# Mutations at the interface of a minibinder and the ribonuclease VapC

A binder to this site on the bacterial ribonuclease VapC had to reconcile two kinds of chemistry. The site mixed aliphatic and aromatic side chains, which favor burial, with arginine, glutamine and backbone groups, which are costly to remove from water unless they find polar partners.

Target sequence: MNYLLDTNACIALINGKPISVRHRFQKAIEAGAQVNASTVAVFELWYGVEKSEQKEANTNRLQTFLAGPITLISFEEEDAKTAGAIRAVLEKAGRPIGAYDLLLAGQAVRHNVTLVTANSKEFSRVKRLVWEDWAKS

Starting sequence of the 88-residue helical minibinder: MSREELERKLRELEKLERSLKVYMELKRRFEAGEISEEDAWFVMSGSMIWIIRRAQELLGRPISDDERPEEVEEILRRAIEDVRRLLQ

Structure prediction before any mutation:
């Protein structure tokens, strides 16, 4: 089983809170799963570092995370096509999700991987998306 | 192997080499008491097993699960040199 972390799952791994996210990550790595992070999430993480009062410490933590046992995946044209289709369906249904969450959903569906997210209410609206909440043990 | 496939392989090997260097430095700092367990979670997450397993996949050769980090570093360095040579 391969995974894509949403931005909040990345933050939870970096901070170790809730600890269940680190436990599930370790289980996934031990099982030989590929755990991915999107350059979209990486953009959000660097924005958070730049706004923080502890820039040097947070830079070090983010760089350690990026050097970790994760695979970075770029947002590509096929992801954009998938994300666009998802957006159109959700807007027609009157149930939009956040712009960056939409891009991650597109990547997860296109790559046929499980999205790791605690935001079950929004992502449950996306057909063909498989997701898991690692904050729940 | 196409040039594009070699370039992808090189990027993946370089990522593994960086991961290993970070692992070795964090482990040194943790053992020296310079960083907390919370900040050394990388070392506690099974990173060496992940690096070894991924290196085996990329290189198509077995590497012992308990191989020393210094030996894995040498294996990656030689592999990176080999791929760079093929890309010239």
């Amino acid at each position: 089983m391969n995974y894509l972390l949403d931005t909040n799952a990345c933050i939870a791994l970096i901070n170790g809170k809730p600890i269940s996210v680190r436990h599930r990550f370790q289980k996934a790595i031990e099982a030989g799963a590929q755990v991915n992070a999107s350059t979209v999430a990486v953009f959000e993480l660097w924005y958070g570092v730049e706004k923080s009062e502890q820039k040097e410490a947070n830079t070090n933590r983010l760089q350690t995370f990026l050097a970790g046992p994760i695979t970075l995946i770029s947002f590509e044209e096929e992801d954009a096509k998938t994300a666009g289709a998802i957006r159109a369906v959700l807007e027609k249904a009157g149930r939009p999700i956040g712009a960056y969450d939409l891009l991650l959903a597109g990547q997860a569906v296109r790559h046929n991987v499980t999205l790791v997210t605690a935001n079950s209410k929004e992502f449950s609206r996306v057909k063909r998306l498989v997701w898991e909440d690692w904050a729940k043990s | 192997m196409s040039r594009e496939e070699l370039e992808r392989k090189l990027r993946e090997l370089e990522k593994l080499e960086r991961s290993l260097k970070v692992y070795m430095e964090l482990k040194r700092r943790f053992e020296a008491g310079e960083i907390s367990e919370e900040d050394a979670w990388f070392v506690m997450s099974g990173s060496m097993i992940w690096i070894i397993r991924r290196a085996q996949e990329l290189l198509g050769r077995p590497i012992s699960d308990d191989e020393r980090p210094e030996e894995v570093e040498e294996i990656l360095r030689r592999a990176i040199e080999d791929v760079r040579r093929l890309l010239q």

All structures and changes in binding described here were computed, and none was measured. Each trial mutated the current lead, initially the starting design, and was compared with it.

Trial 1. Following the introduction of glutamine in place of Leu26, in the binder's first helix, the complex showed essentially unchanged predicted binding. The leucine had only grazed target Thr64, whereas the glutamine rested against it. This closer contact brought no evident benefit, and the starting design remained the current lead.

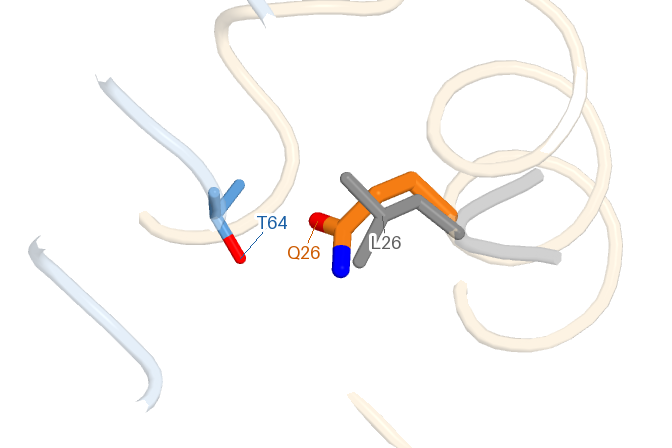
Glutamine in place of binder Leu26 beside target Thr64, with the old side chain in gray, the new one in orange and the target in blue. In every panel, a dashed line is a polar contact in that particular model; the text goes by what most predictions agree on, which may be fewer bonds.

Trial 2. Threonine in place of Met44 and methionine in place of Trp50 were together expected to lower affinity for the target. Trp50, in the binder's third helix, had covered target Ile29 and Pro69, but methionine reached only Pro69. In the second helix, binder position 44 traded a marginal contact with target Gln26 for a hydrogen bond from its backbone, and binder Trp41 gained contact with target Leu13. Losing the broad indole ring may have outweighed these gains, although neither mutation was tested alone. Both were discarded.

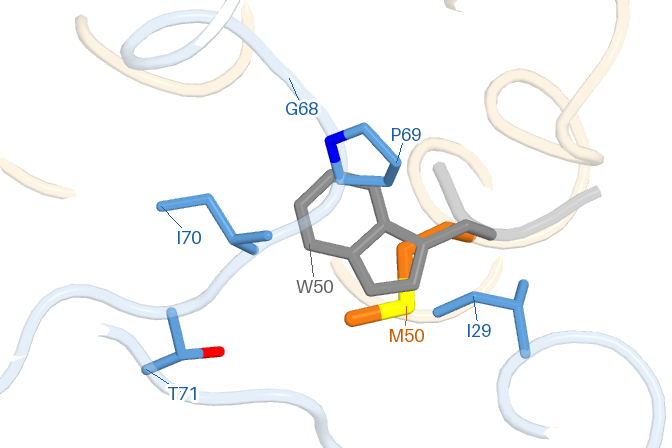
Methionine in place of binder Trp50, with target Ile29 and Gly68 through Thr71.

Trial 3. For the binder carrying tryptophan in place of Arg18, the modelled association was favored over the current lead. The arginine, in the first helix, had no lasting partner, whereas tryptophan lay against Leu66 and Ala67 at the end of a target helix. Its flat ring probably buried nonpolar surface that the flexible, charged side chain had left uncovered. This variant became the current lead.

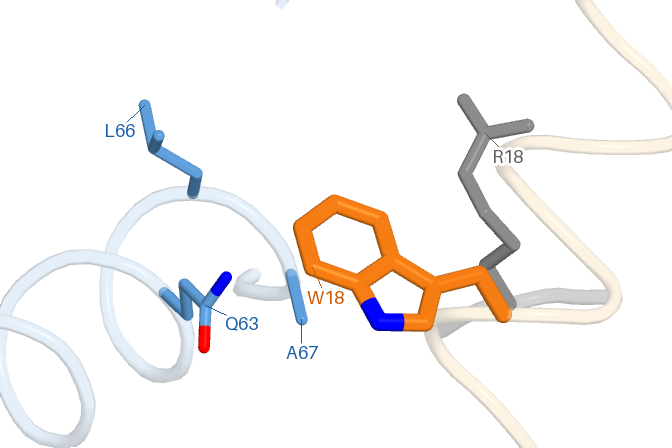
Tryptophan in place of binder Arg18, with target Gln63, Leu66 and Ala67.

Trial 4. With isoleucine in place of Lys15 and lysine in place of Glu38, recognition of the target was predicted to deteriorate. Lys15, in the binder's first helix, had donated a hydrogen bond to the backbone of target Leu66, which an isoleucine side chain could not do. Binder Lys38, in the second helix, kept a backbone hydrogen bond to target Arg22 and touched target Asn15, while binder Trp50 gained target Ile70. The lost bond or the new positive charge near an arginine could each have been responsible. Neither mutation was kept.

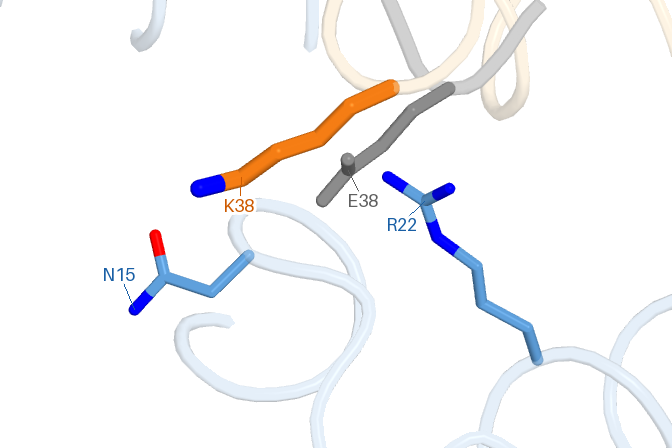
Lysine in place of binder Glu38, with target Asn15 and Arg22.

Trial 5. The computed verdict on glutamine in place of Val43 was largely unchanged binding. The valine, in the second helix, had made no consistent contact, and the longer glutamine reached target Thr64. Binder Trp41 gained target Gln26, while binder Phe42 exchanged target Gly68 and Pro69 for Arg22. These shifts may have offset one another, and the current lead stood.

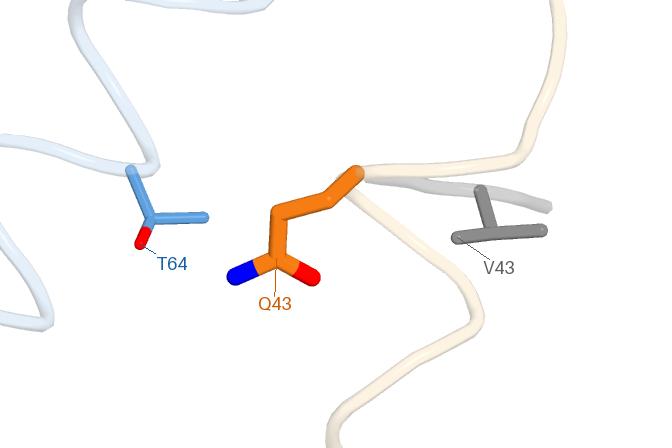
Glutamine in place of binder Val43 near target Thr64, with the old binder superimposed on the new pose.

Trial 6. Following the introduction of arginine in place of Lys15 and isoleucine in place of Glu38, the complex showed about the same predicted binding. Where lysine had bonded only to the backbone of target Leu66, arginine also bonded to that of Ala67, Gly68 and Ile70. Binder position 38 kept its backbone bond to target Arg22 but lost its negative charge. Either the extra bonds added little or the isoleucine cancelled their benefit. The pair was not carried forward.

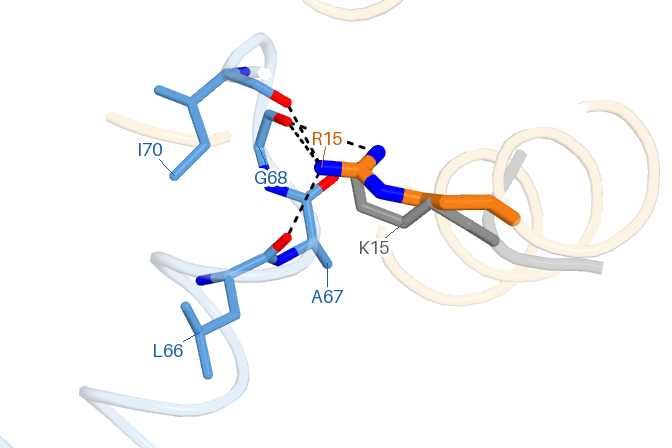
Arginine in place of binder Lys15, with target Leu66, Ala67, Gly68 and Ile70.

Trial 7. Arginine in place of Lys15 and phenylalanine in place of Trp41 were together expected to raise affinity. The arginine preserved the backbone bond to target Leu66 and added contact with target Leu72. In the second helix, tryptophan had leaned on target Arg22 alone, whereas phenylalanine also met target Phe25 and Gln26, suggesting that the smaller ring fitted more closely. Binder Phe42 lost contact with target Gly68 and Pro69. The gain could not be assigned to either mutation, and both entered the current lead.

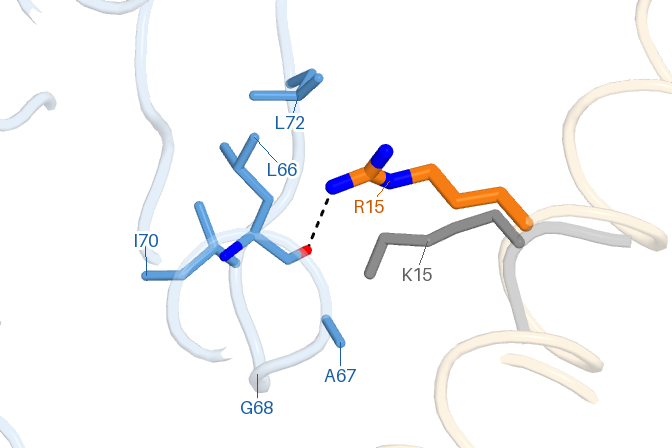
Arginine in place of binder Lys15, with target Leu66 through Gly68, Ile70 and Leu72.

Trial 8. For the binder carrying tyrosine in place of Phe41, the modelled association was disfavored relative to the current lead. Tyrosine formed hydrogen bonds with target Gln26 and the backbone of target Arg22, but gave up the contact with target Phe25. Accommodating the hydroxyl probably drew the ring away from that aromatic partner. New contacts from binder Arg15 and Phe42 to the target loop spanning Gly68 to Ile70 did not compensate, and phenylalanine was retained.

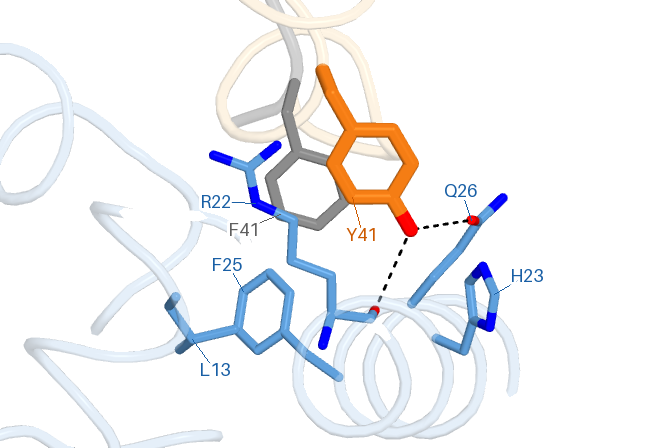
Tyrosine in place of binder Phe41, with target Leu13, Arg22, His23, Phe25 and Gln26.

Trial 9. With alanine in place of Leu26, recognition was predicted to deteriorate. The leucine's glancing contact with target Thr64 disappeared, although binder Phe42 now reached that residue and binder Asp39 formed a salt bridge with target Arg61. These contacts did not readily explain the decline. The mutation was dropped.

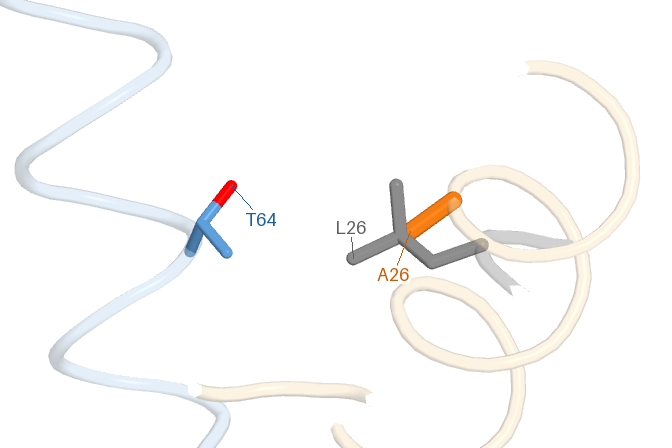
Alanine in place of binder Leu26, with target Thr64.

Trial 10. The computed verdict on glutamine in place of Leu26 with glycine in place of Glu38 was reduced binding. Glutamine again settled against target Thr64, and glycine kept the backbone bond to target Arg22. Binder Ser45 gained target Phe25, while binder Phe42 lost target Leu13. Because the glutamine had been neutral in the starting design, glycine was the likelier cause, perhaps by loosening the second helix. The current lead was unchanged.

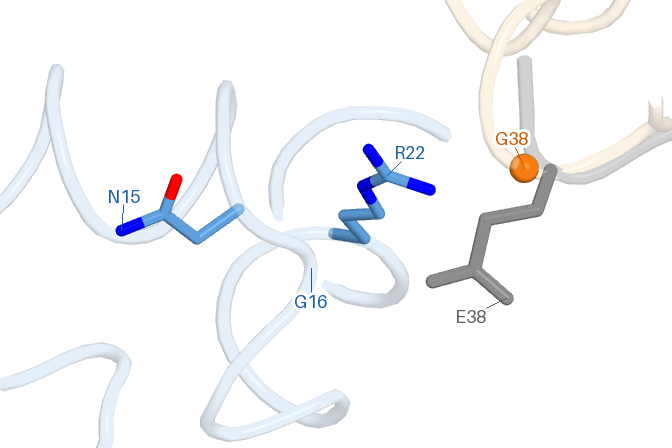
Glycine in place of binder Glu38, with target Asn15, Gly16 and Arg22.

Trial 11. Following the introduction of tyrosine in place of Phe41 and leucine in place of Phe42, the complex showed impaired predicted binding. The tyrosine kept target Arg22 but lost target Phe25 and Gln26. Binder Phe42 had occupied a hydrophobic patch formed by target Leu13, Phe25 and Phe65, whereas leucine lay against target Thr64 and Gly68. Withdrawal of both side chains from that patch plausibly accounted for the decline, and both phenylalanines stayed.

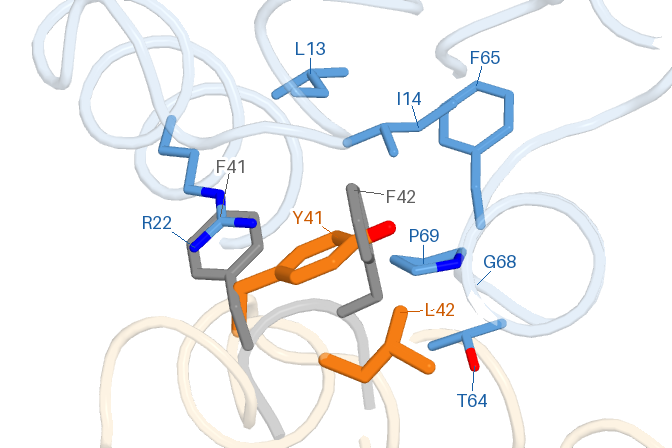
Leucine in place of binder Phe42 and tyrosine in place of binder Phe41, with target residues including Leu13, Arg22, Thr64, Phe65 and Gly68.

Trial 12. Glutamine in place of Val43, now in a binder containing Arg15 and Phe41, was expected to raise affinity. Valine had lacked a stable partner, but the glutamine hydrogen-bonded to the backbone of target Thr64, a residue it had merely rested against in trial 5. Binder Ser45 gained a hydrogen bond to target Gln26, and binder Glu38 lost its backbone bond to target Arg22. The intervening mutations may have positioned the amide for a more useful interaction. This variant became the current lead.

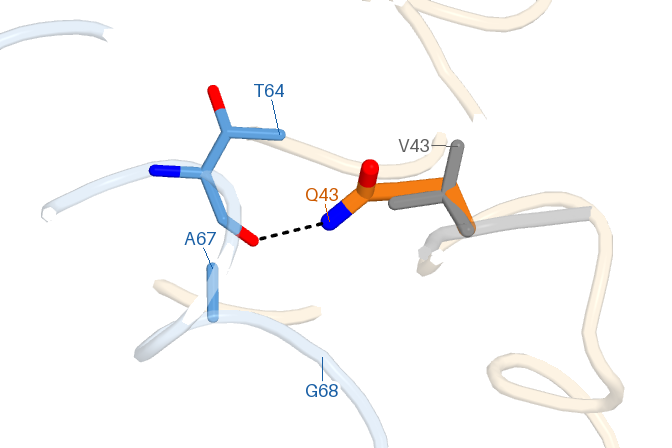
Glutamine in place of binder Val43, with target Thr64, Ala67 and Gly68.

Trial 13. For the binder carrying lysine in place of Leu26 and aspartate in place of Glu38, the modelled association was favored over the current lead. Lysine made fuller contact with target Thr64 than leucine had. The glutamate had by this stage formed a salt bridge with target Arg22, and aspartate preserved it with a shorter, less flexible side chain. Either feature could have helped, and the two mutations were carried forward together.

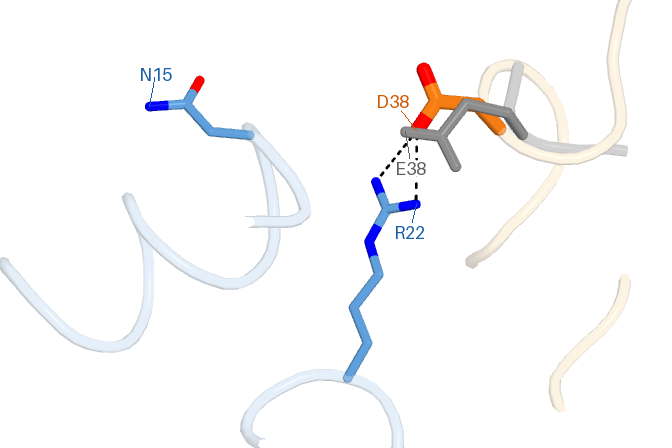
Aspartate in place of binder Glu38, with target Asn15 and Arg22.

Trial 14. With asparagine in place of Ser19, in the first helix, recognition was predicted to continue much as before. Asparagine reproduced the serine's hydrogen bond to the backbone of target Ala67, though not its close packing there, and binder Trp18 lost contact with target Gln63. The shared bond seemed sufficient at this position. Serine was retained.

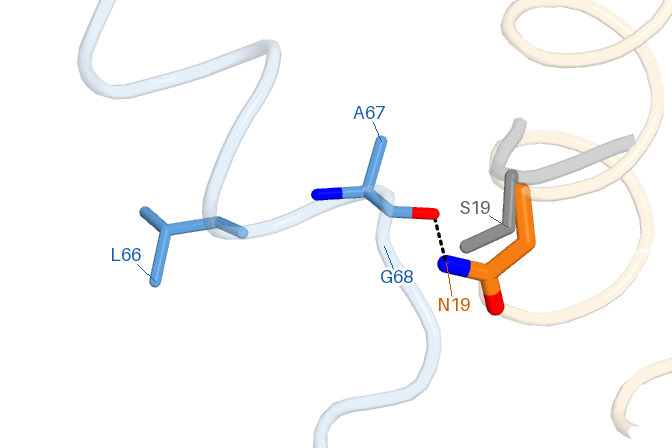
Asparagine in place of binder Ser19, with target Leu66, Ala67 and Gly68.

Trial 15. The computed verdict on tyrosine in place of Arg15 with threonine in place of Phe42 was greatly reduced binding. Binder Phe42 had contacted target Leu13, Ile14, Phe25, Thr64 and Phe65, and the small, polar threonine held none of them. The binder adopted a different pose, in which tyrosine left the arginine's partners, target Leu66 and Leu72, for target Arg22, Thr64, Phe65 and Gly68. Loss of a hydrophobic anchor probably contributed, although the two effects were not separated. Both mutations were discarded.

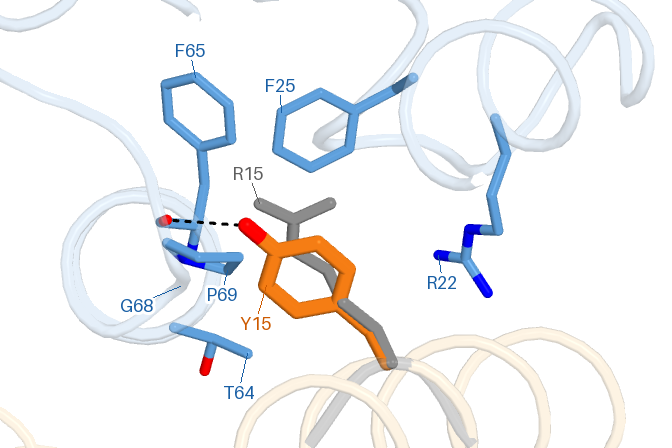
Tyrosine in place of binder Arg15, with target residues including Arg22, Thr64, Phe65 and Gly68 and the old binder superimposed on the new pose.

Trial 16. Following the introduction of tyrosine in place of Phe41 into the current lead, the complex showed severely impaired predicted binding. Of the phenylalanine's target partners, Arg22, Phe25 and Gln26, tyrosine kept only Gln26. The salt bridge to target Arg22 passed from binder Asp38 to Asp39, and binder Phe42 exchanged target Ile14 and Thr64 for Arg22. One hydroxyl thus appeared to disturb the seating of the second helix, and the mutation was again rejected.

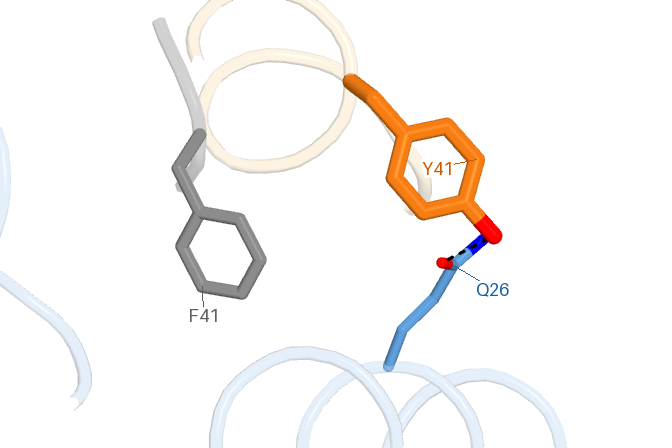
Tyrosine in place of binder Phe41 near target Gln26, with the old binder superimposed on the new pose.

Trial 17. Methionine in place of Phe42 was expected to leave affinity roughly intact. It retained target Phe25 and Phe65 while trading target Leu13, Ile14 and Thr64 for the loop residues Gly68, Pro69 and Ile70. Binder Ser45 also gained target Phe25. A long, flexible nonpolar chain apparently could reach the aromatic pair that leucine and threonine had missed. The current lead kept its phenylalanine.

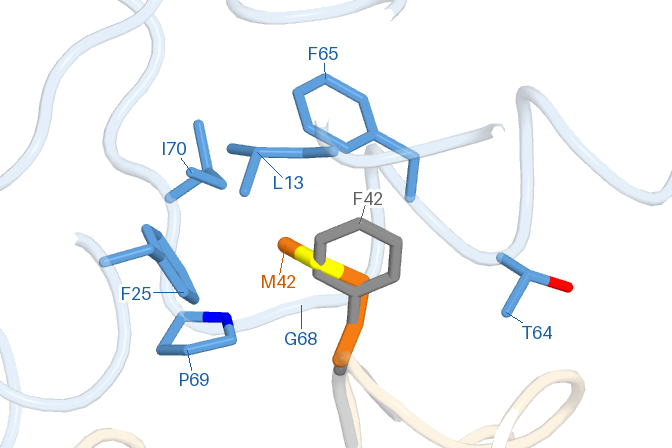
Methionine in place of binder Phe42, with target Leu13, Phe25, Thr64, Phe65 and Gly68 through Ile70.

Trial 18. For the binder carrying tyrosine in place of Arg15 and serine in place of Asp39, the modelled association was strongly disfavored relative to the current lead. The arginine had bonded to the backbone of target Leu66 and lain against Leu72, whereas the aspartate, in the second helix, had only brushed target Thr64. The variant could not be placed reliably on the target, so its contacts were unknown. Together with trial 15, this cast suspicion on the tyrosine without isolating it. Neither mutation was kept.

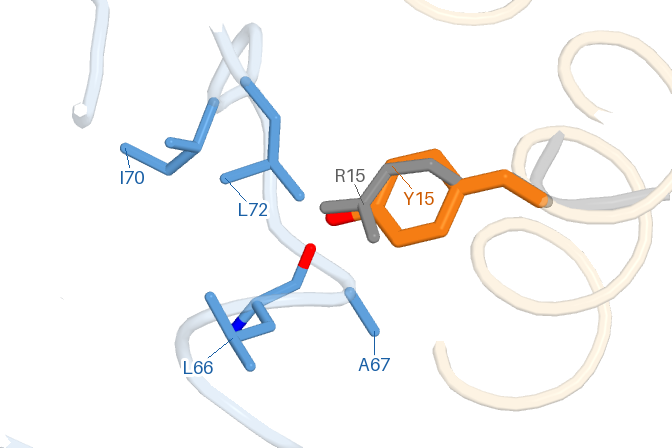
Tyrosine in place of binder Arg15, with target Leu66, Ala67, Ile70 and Leu72 and the variant superimposed on the earlier design's pose.

The best design overall was the one obtained in trial 13: MSREELERKLRELERLEWSLKVYMEKKRRFEAGEISEDDAFFQMSGSMIWIIRRAQELLGRPISDDERPEEVEEILRRAIEDVRRLLQ

It differed from the start by Arg15, Trp18, Lys26, Asp38, Phe41 and Gln43. Its predicted binding was far better, and its interface was modelled with confidence.

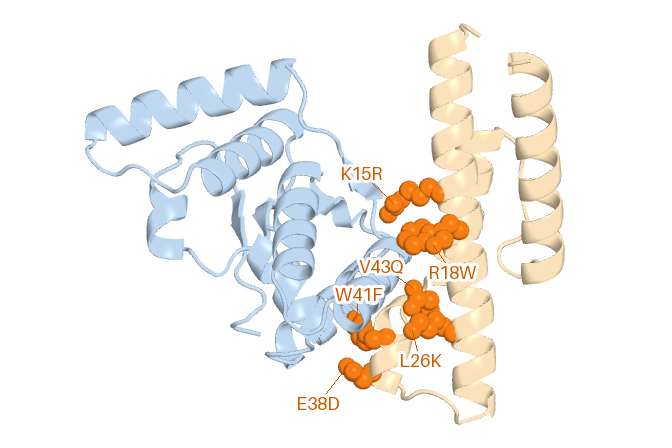
The whole final complex, with the target in pale blue, the binder in pale orange and the side chains that differ from the start as orange spheres.

The predictions favored a binder with a hydrophobic center on its second helix: phenylalanine at position 41 against target Arg22, Phe25 and Gln26, and phenylalanine or methionine at 42 against target Phe25 and Phe65. Binder tryptophans extended this surface, at 18 over target Leu66 and Ala67 and at 50 over target Pro69 and Ile70. Around it, the favored design offered hydrogen-bond donors to the target backbone: arginine at 15 to Leu66, serine (or equally asparagine) at 19 to Ala67, and glutamine at 43 to Thr64, the last helping only once Arg15 and Phe41 were present in the binder. Aspartate at 38 facing target Arg22 and lysine at 26 reaching target Thr64 were favored as a pair.

The clearest binder residues to avoid were tyrosine at 41 and alanine at 26. On the weaker evidence of paired mutations, the predictions also disfavored isoleucine or tyrosine at 15, lysine or glycine at 38, leucine or threonine at 42, and methionine at 50 together with threonine at 44.